# Mutating a minibinder against a Ruminococcus arylesterase

The target is an arylesterase from Ruminococcus, or possibly one domain of it. The site is formed mostly by loops, with a few helical residues, and mixes aromatic, polar and charged side chains.

Target sequence: MKRILVFGDSNTWGFDPERFDRYPEEVRWTSLLQNDLSNDALILEEGLNGRTTAFDDPGCAGRNGLAALPAILEANQPLDAAVIMLGTNDCKSVFHATSEQITAGMEKCLTKILDYVSAENILLISPFYLGEAALNFGNDERSLAVSRELKEAYKALSDKYGTAFLAASDVTEAGKVDGQHLTPEGHRALYEAVLKVMKKRL

Starting binder, 84 residues: REYPDTYDAMKEDVIETAERYERGEADAAALIKALNNFAGAVIDGVKVDDPELLGHLRALAESENPALRKRARLLLRYRERQNR

Backbone model:
């Protein structure tokens, strides 16, 4: 049975912004992936609301993805593959981040994962673009602009390290409720895209 | 203690705007925007535990304004889930 780490934020955890709760298992792309791969792989889900690539959030401890990775990687080894999707929360106005800073944080996350998983078995996912409603949820116009820059930046990063790459913006968009979370349809679209990439590597 | 004031500022904005709303010095749209900004922090794991904030949220949960009522009740529900 292959062991696949899935490391991400609220869009990996499965946050439903209409209910302020987690989507049911049958909706979440990580659960759909586990069900489809059931006898071939174990999905080790590590989604956390508010997780960043490498920014400390002093108002909400434990959200620095880079800081969390060493313990998660060690606890879940051996790993055959990894999927990482982060950067949405890094765009928030509180961080004042550029796409270059966010990408540098993701690069550090990738180098930690590379200690446990070969590059060809890592899937780097650039997050979808922030929608206009996100302006009411801790984002500003720069946040929206930066979110649109991550696809090309993460593609270049993926090429640099030889990872697999998927742009979530190519298969889904942020839900209109808050401009930053997947809809049930978005979860299904992401699941189908991730499954296609990951089956080639199992 | 090294907390940035940004999430505390969002909380304070809700409290101050709720007080101004109660005095007729702010409209419902301003208070809804403050609640939505704070909701972003709550999604990220910021606790809804300040007694003054909770007092305002409980009052707004009984507001005649449907949008304010809905937002306040949602934040109070999320607080209950944070405490499990």
């Amino acid at each position: 049975m292959k062991r696949i780490l899935v490391f991400g934020d609220s869009n990996t955890w499965g946050f439903d912004p209409e209910r302020f709760d987690r989507y049911p298992e049958e909706v979440r792309w990580t659960s759909l992936l586990q069900n489809d791969l059931s006898n071939d792989a174990l999905i080790l889900e590590e989604g956390l609301n508010g997780r960043t690539t490498a920014f400390d959030d002093p108002g909400c401890a434990g959200r620095n993805g880079l800081a969390a990775l060493p313990a998660i990687l060690e606890a879940n080894q051996p790993l055959d593959a990894a999927v990482i999707m982060l950067g949405t929360n890094d765009c928030k106005s509180v961080f004042h981040a550029t796409s270059e800073q966010i990408t540098a944080g993701m690069e550090k996350c990738l180098t930690k994962i590379l200690d446990y998983v070969s590059a060809e078995n890592i899937l780097l996912i650039s997050p979808f673009y922030l929608g206009e409603a996100a302006l009411n949820f801790g984002n500003d116009e720069r946040s929206l602009a930066v979110s649109r820059e991550l696809k090309e930046a993460y593609k270049a990063l993926s090429d640099k390290y030889g990872t697999a790459f998927l742009a979530a913006s190519d298969v889904t968009e942020a839900g209109k409720v808050d401009g930053q979370h997947l809809t049930p349809e978005g979860h299904r679209a992401l699941y189908e895209a991730v499954l296609k990439v990951m089956k080639k590597r199992l | 203690r090294e907390y940035p004031d940004t999430y505390d500022a969002m909380k304070e904005d809700v409290i101050e705007t709720a007080e101004r709303y109660e005095r007729g010095e702010a409209d419902a749209a301003a208070l809804i925007k403050a609640l939505n900004n704070f909701a972003g922090a709550v999604i990220d794991g910021v606790k809804v535990d300040d007694p003054e904030l909770l007092g305002h949220l409980r009052a707004l949960a009984e507001s005649e304004n449907p949008a304010l009522r809905k937002r306040a009740r949602l934040l109070l529900r999320y607080r209950e889930r944070q405490n499990r």

All structures and binding effects here are computed, and none has been tested experimentally. The starting binder, which the model cannot place reliably on the target, is the current lead as the rounds begin. Mutated positions always belong to the binder.

## Round 1: Y7K + D44M

Q: Tyr7 in helix 1 becomes lysine and Asp44 in helix 2 becomes methionine. Neither has established contacts. What happens?

A: Predicted binding is essentially unchanged. The binder still has no settled position, and both mutations are dropped.

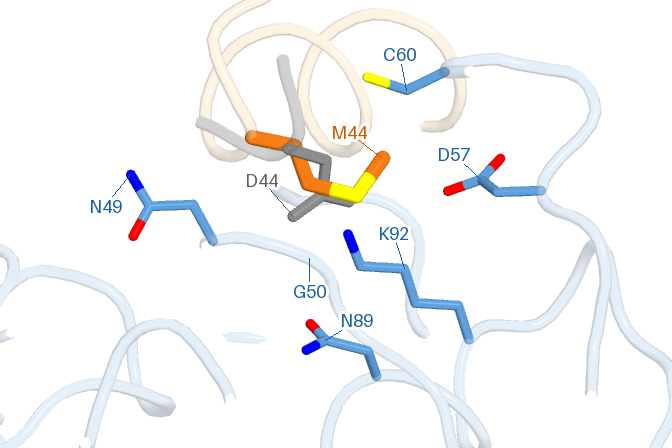
D44M near target Asp57, Cys60 and Lys92, with the old side chain gray, the new one orange and target residues blue. Each close-up shows one of several predicted models, with close polar atoms joined by dashes; some don't hold up in repeat predictions, and the text doesn't count them.

## Round 2: P4Q + Y78F

Q: Loop residue Pro4 becomes glutamine and Tyr78 in helix 4 becomes phenylalanine, again without established contacts. How does the pair fare?

A: The modelled interaction stays about level. Gln4 grazes target Pro58 and Gly59, and Phe78 rests against target Phe15 and Phe20, but these contacts bring no clear gain. Neither mutation is kept.

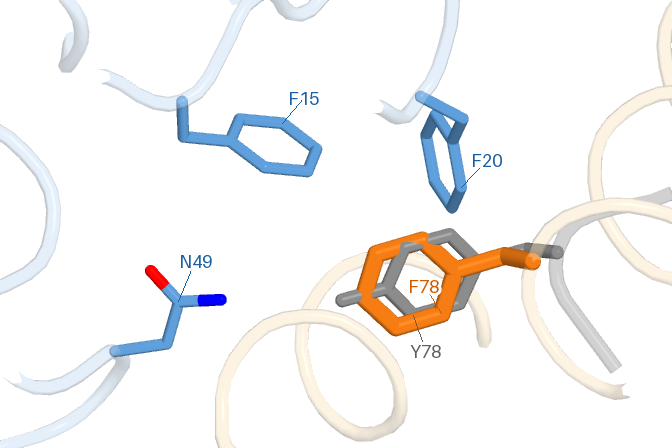
Y78F with target Phe15, Phe20 and Asn49.

## Round 3: Q82F

Q: Gln82 in helix 4 has no established partner. What does phenylalanine do here?

A: Predicted binding is far stronger. Phe82 lies against target Trp13 and Asp21, and the binder now has a defined position. A large hydrophobic ring meeting the tryptophan probably supplies an anchor that glutamine could not. This variant becomes the current lead.

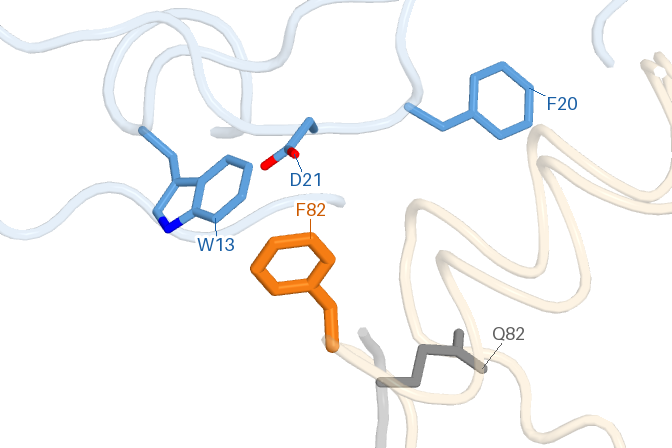
Q82F with target Trp13, Phe20 and Asp21.

## Round 4: K47Q

Q: Lys47, in a loop, just brushes target Gly59. What follows from making it glutamine?

A: The variant is predicted to bind worse and is set aside. Gln47 finds no lasting partner. Losing the positive charge may matter near target Asp57, though the contacts alone do not explain the decline.

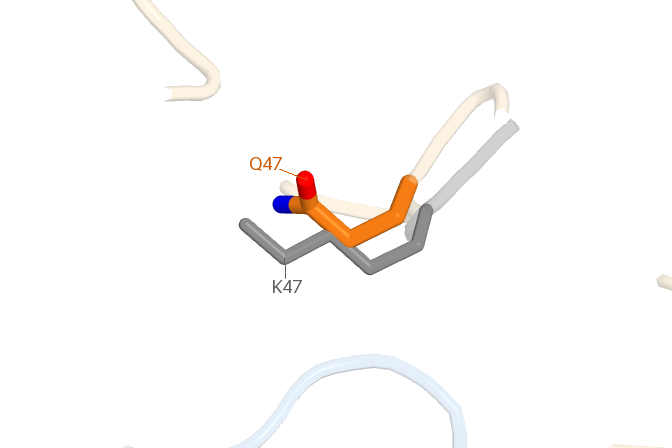
K47Q, with no target residue close enough to be drawn.

## Round 5: L74F

Q: Leu74 in helix 4 sits against target Phe20. How does phenylalanine compare?

A: By the model, this variant is much less likely to bind, and it loses its defined position. The rigid, wider ring may not fit where leucine does. Leu74 stays.

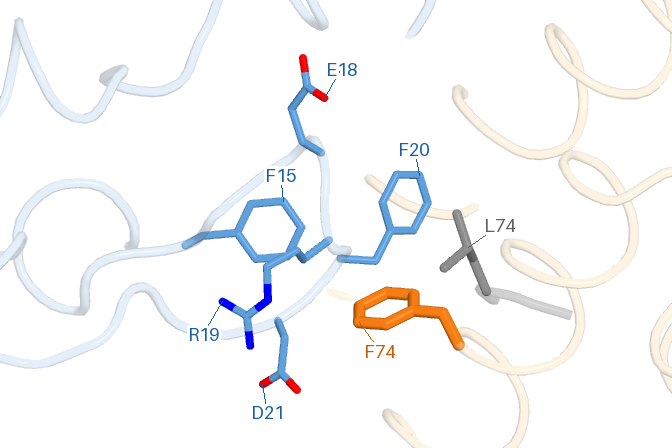
L74F with target Phe15, Arg19 and Phe20.

## Round 6: N36T

Q: Asn36 in helix 2 leans on target Phe137. What happens with threonine?

A: Predicted binding is sharply reduced, so Asn36 remains. Thr36 still touches Phe137, and binder Leu75 gains contact with target Phe20. However, binder Asn37 loses hydrogen bonds to the backbone of target Asn136 and Gly138, and binder Asp44 loses its bond to target Gly50. Threonine's branch near the backbone may shift how the helix sits.

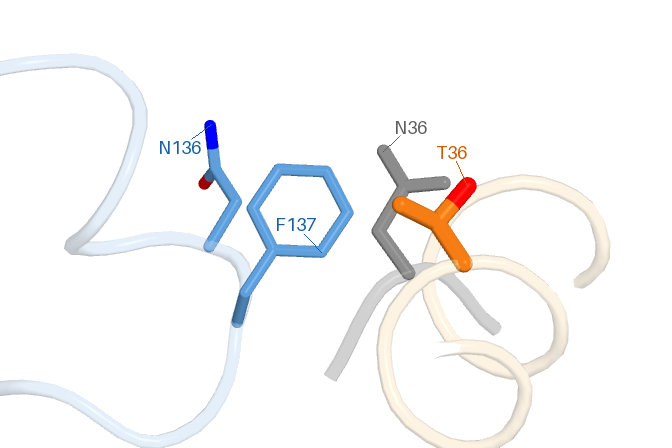
N36T with target Asn136 and Phe137.

## Round 7: Y78N

Q: In the current lead, Tyr78 contacts target Phe15 and Phe20 and hydrogen-bonds to target Asn49. What does asparagine do in its place?

A: The modelled interaction gets much weaker, with no reliable placement. Asparagine can form hydrogen bonds, but it probably lacks the reach and the broad ring needed to cover the two phenylalanines. Tyr78 is retained.

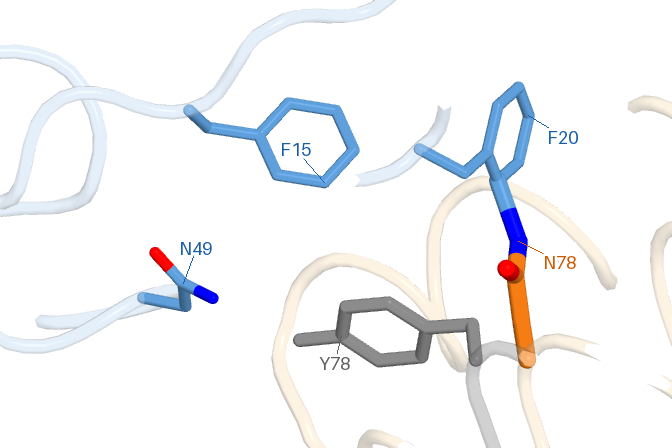
Y78N with target Phe15, Phe20 and Asn49.

## Round 8: R81N

Q: Arg81 in helix 4 forms a salt bridge with target Asp21. What is the effect of asparagine?

A: Predicted binding is about the same, and the current lead stands. Asn81 has no persistent contact, while the backbone of binder Ile43 gains a hydrogen bond to target Asn49. Either the salt bridge contributes little or the new bond offsets its loss.

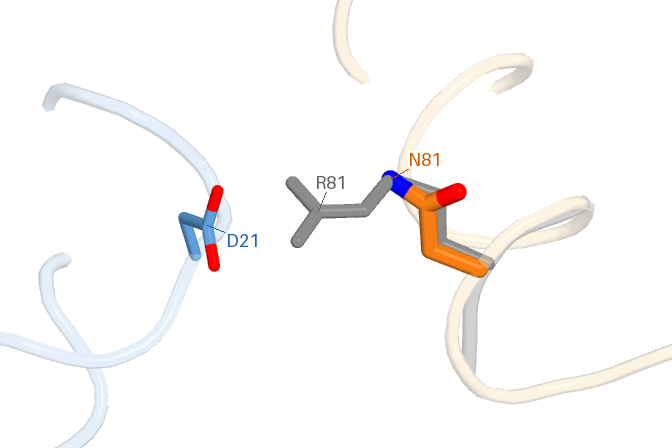
R81N with target Asp21.

## Round 9: P4L + R71W

Q: Pro4, which grazes target Ser93, becomes leucine. Arg71 in helix 4, which lies against target Phe20, becomes tryptophan. What results?

A: The pair is predicted to bind far worse and is discarded. Leu4 skims target Asp56 and Pro58, and Trp71 touches target Phe20 and Phe137. Binder Asp44 and Leu75 gain contacts with target Lys92 and Phe20, respectively.

Meanwhile, binder Tyr7 leaves target Gly59, and binder Asn37 and Asp44 lose their hydrogen bonds to target Gly138 and Gly50. The binder seems to have shifted, but neither mutation can be singled out as the cause.

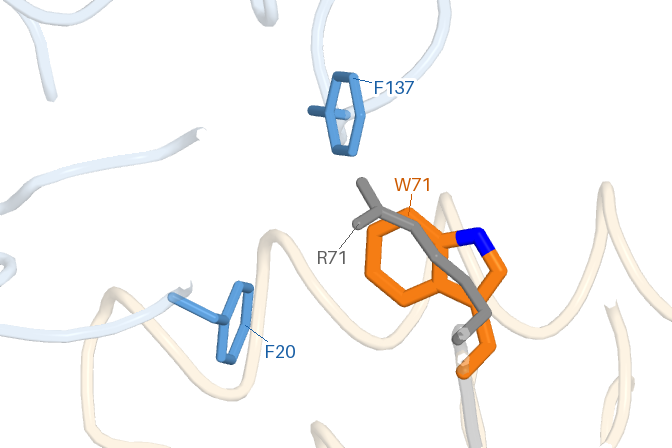
R71W with target Phe20 and Phe137.

## Round 10: T6S + G40A

Q: Loop residue Thr6, lightly touching target Val94, becomes serine. Gly40 in helix 2, with no regular partner, becomes alanine. How do they fare?

A: Predicted binding is improved, and both enter the current lead. Ser6 keeps the light touch on Val94, while Ala40 now meets target Phe137. The added methyl may fill a gap and steady the helix, although the two mutations' contributions cannot be separated.

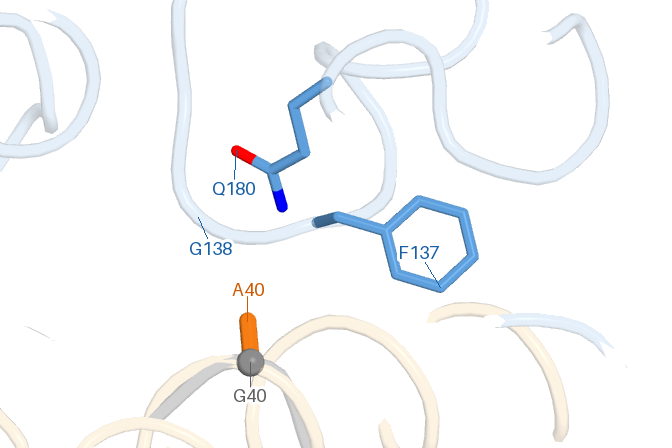
G40A with target Phe137, Gly138 and Gln180.

## Round 11: D44Q

Q: Asp44 touches target Gly50, hydrogen-bonds to its backbone and forms a salt bridge with target Lys92. Its own backbone bonds to target Arg63. What changes with glutamine?

A: Predicted binding is weaker, so Asp44 stays. Gln44 still touches Gly50 and bonds to Arg63, but the Gly50 hydrogen bond disappears, and the salt bridge gives way to packing and a neutral hydrogen bond with Lys92. Binder Val46 leaves target Cys60, while binder Tyr3 and Leu75 gain target Asp140 and Phe20, respectively. A short, negative side chain appears to suit this spot in the bound arrangement.

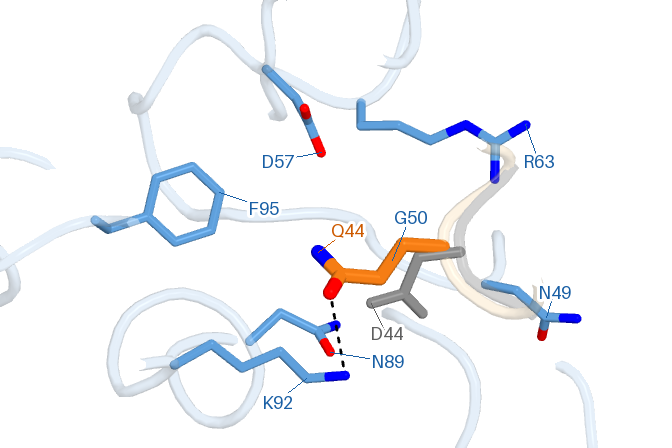
D44Q with target Gly50, Arg63 and Lys92.

## Round 12: D5N

Q: Loop residue Asp5 has no consistent target contact at this stage. What does asparagine do?

A: The variant is less likely to bind, by the model, and is not kept. Asn5 settles against target His96, while binder Leu74 loses contact with target Arg19. Removing the charge may alter the loop, but the contacts give no clear explanation.

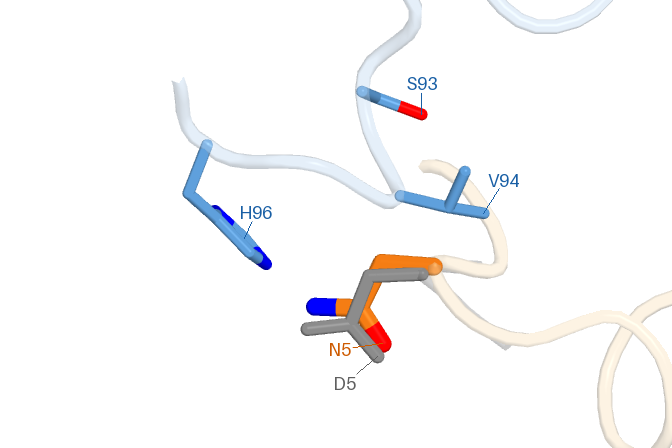
D5N with target Ser93, Val94 and His96.

## Round 13: I43V

Q: Ile43 in helix 2 nestles against target Phe15, Phe20 and Asn49. What happens with valine, one carbon smaller?

A: Predicted binding is roughly unchanged, and the current lead keeps Ile43. Val43 holds all three contacts, and binder Tyr3 gains target Asp140. Either branched hydrophobic side chain seems adequate.

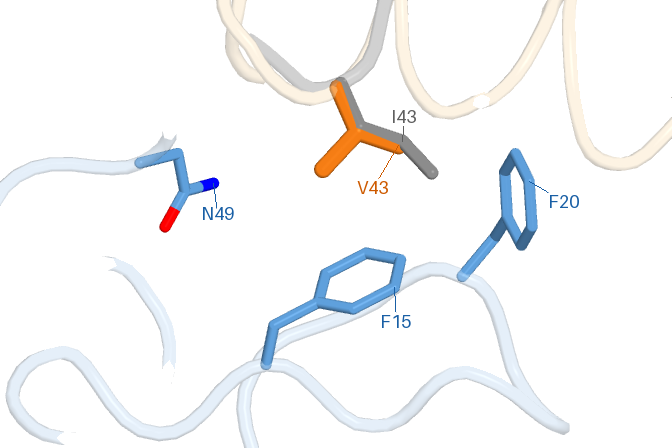
I43V with target Phe15, Phe20 and Asn49.

## Round 14: F38Y

Q: Phe38 in helix 2 makes no sustained contact with the target. What does adding a hydroxyl do?

A: The modelled interaction gets stronger, and this variant becomes the current lead. Tyr38 has no target partner either, but binder Tyr3 reaches target Asp140 and the backbone of binder Pro4 hydrogen-bonds to target Ser93. The effect is probably indirect, perhaps through positioning the binder's N-terminal loop.

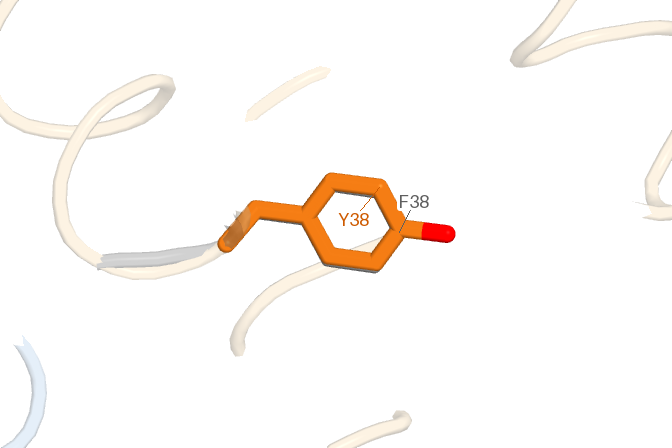
F38Y, with no target residue close enough to be drawn.

## Round 15: N36R

Q: Asn36 still rests on target Phe137. How does arginine fare there?

A: Predicted binding is far weaker, the binder can no longer be placed reliably, and the mutation is dropped. With both branched threonine and long, charged arginine faring poorly, this position seems to depend on asparagine's particular shape and polarity.

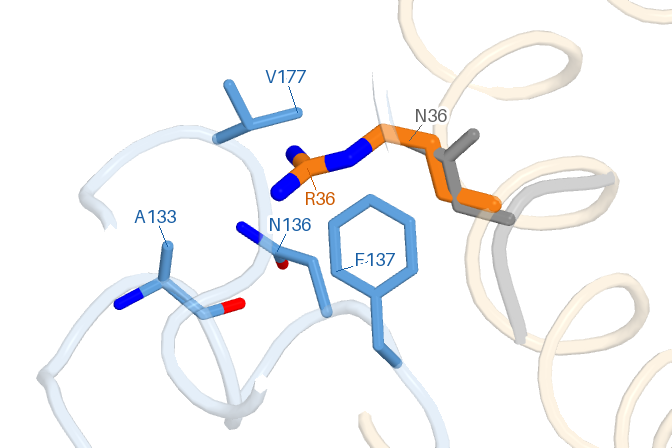
N36R laid onto the earlier design's pose, with target Ala133, Asn136, Phe137 and Val177.

## The resulting design

The overall best design comes from round 14 and carries T6S + F38Y + G40A + Q82F. It is predicted to bind far better than the start, with a confidently modelled interface.

Final binder: REYPDSYDAMKEDVIETAERYERGEADAAALIKALNNYAAAVIDGVKVDDPELLGHLRALAESENPALRKRARLLLRYRERFNR

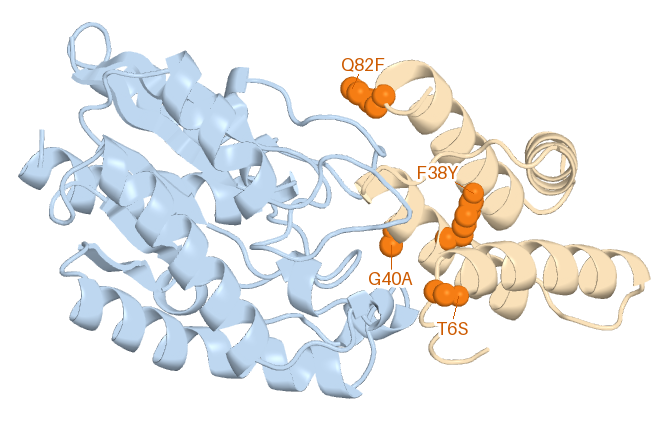
The final complex, with the target pale blue, the binder pale orange and side chains that differ from the start as orange spheres.

## What this target wants from a binder

The predictions favor a hydrophobic face on helices 2 and 4. Binder Phe82 meets target Trp13, while Tyr78, Leu74, Ala39 and isoleucine or valine at 43 gather around target Phe20 and its neighbors.

They also favor precise polar contacts from helix 2. Binder Asn36 and Ala40 rest on target Phe137, Asn37 bonds to the target backbone from Asn136 to Gly138, and Asp44 engages target Gly50 and Lys92. At the binder's N-terminal end, Tyr3 touches target Leu135 and Asp140, while Pro4, Asp5 and Tyr7 hydrogen-bond to target Ser93, His96 and Asp57, respectively. Tyrosine at binder position 38 appears to help indirectly.

The predictions disfavor phenylalanine at binder position 74, asparagine at 78, threonine or arginine at 36, and P4L + R71W together. Neutral amides in place of binder Asp5, Asp44 or Lys47 also reduce predicted binding, whereas the Arg81 salt bridge appears dispensable.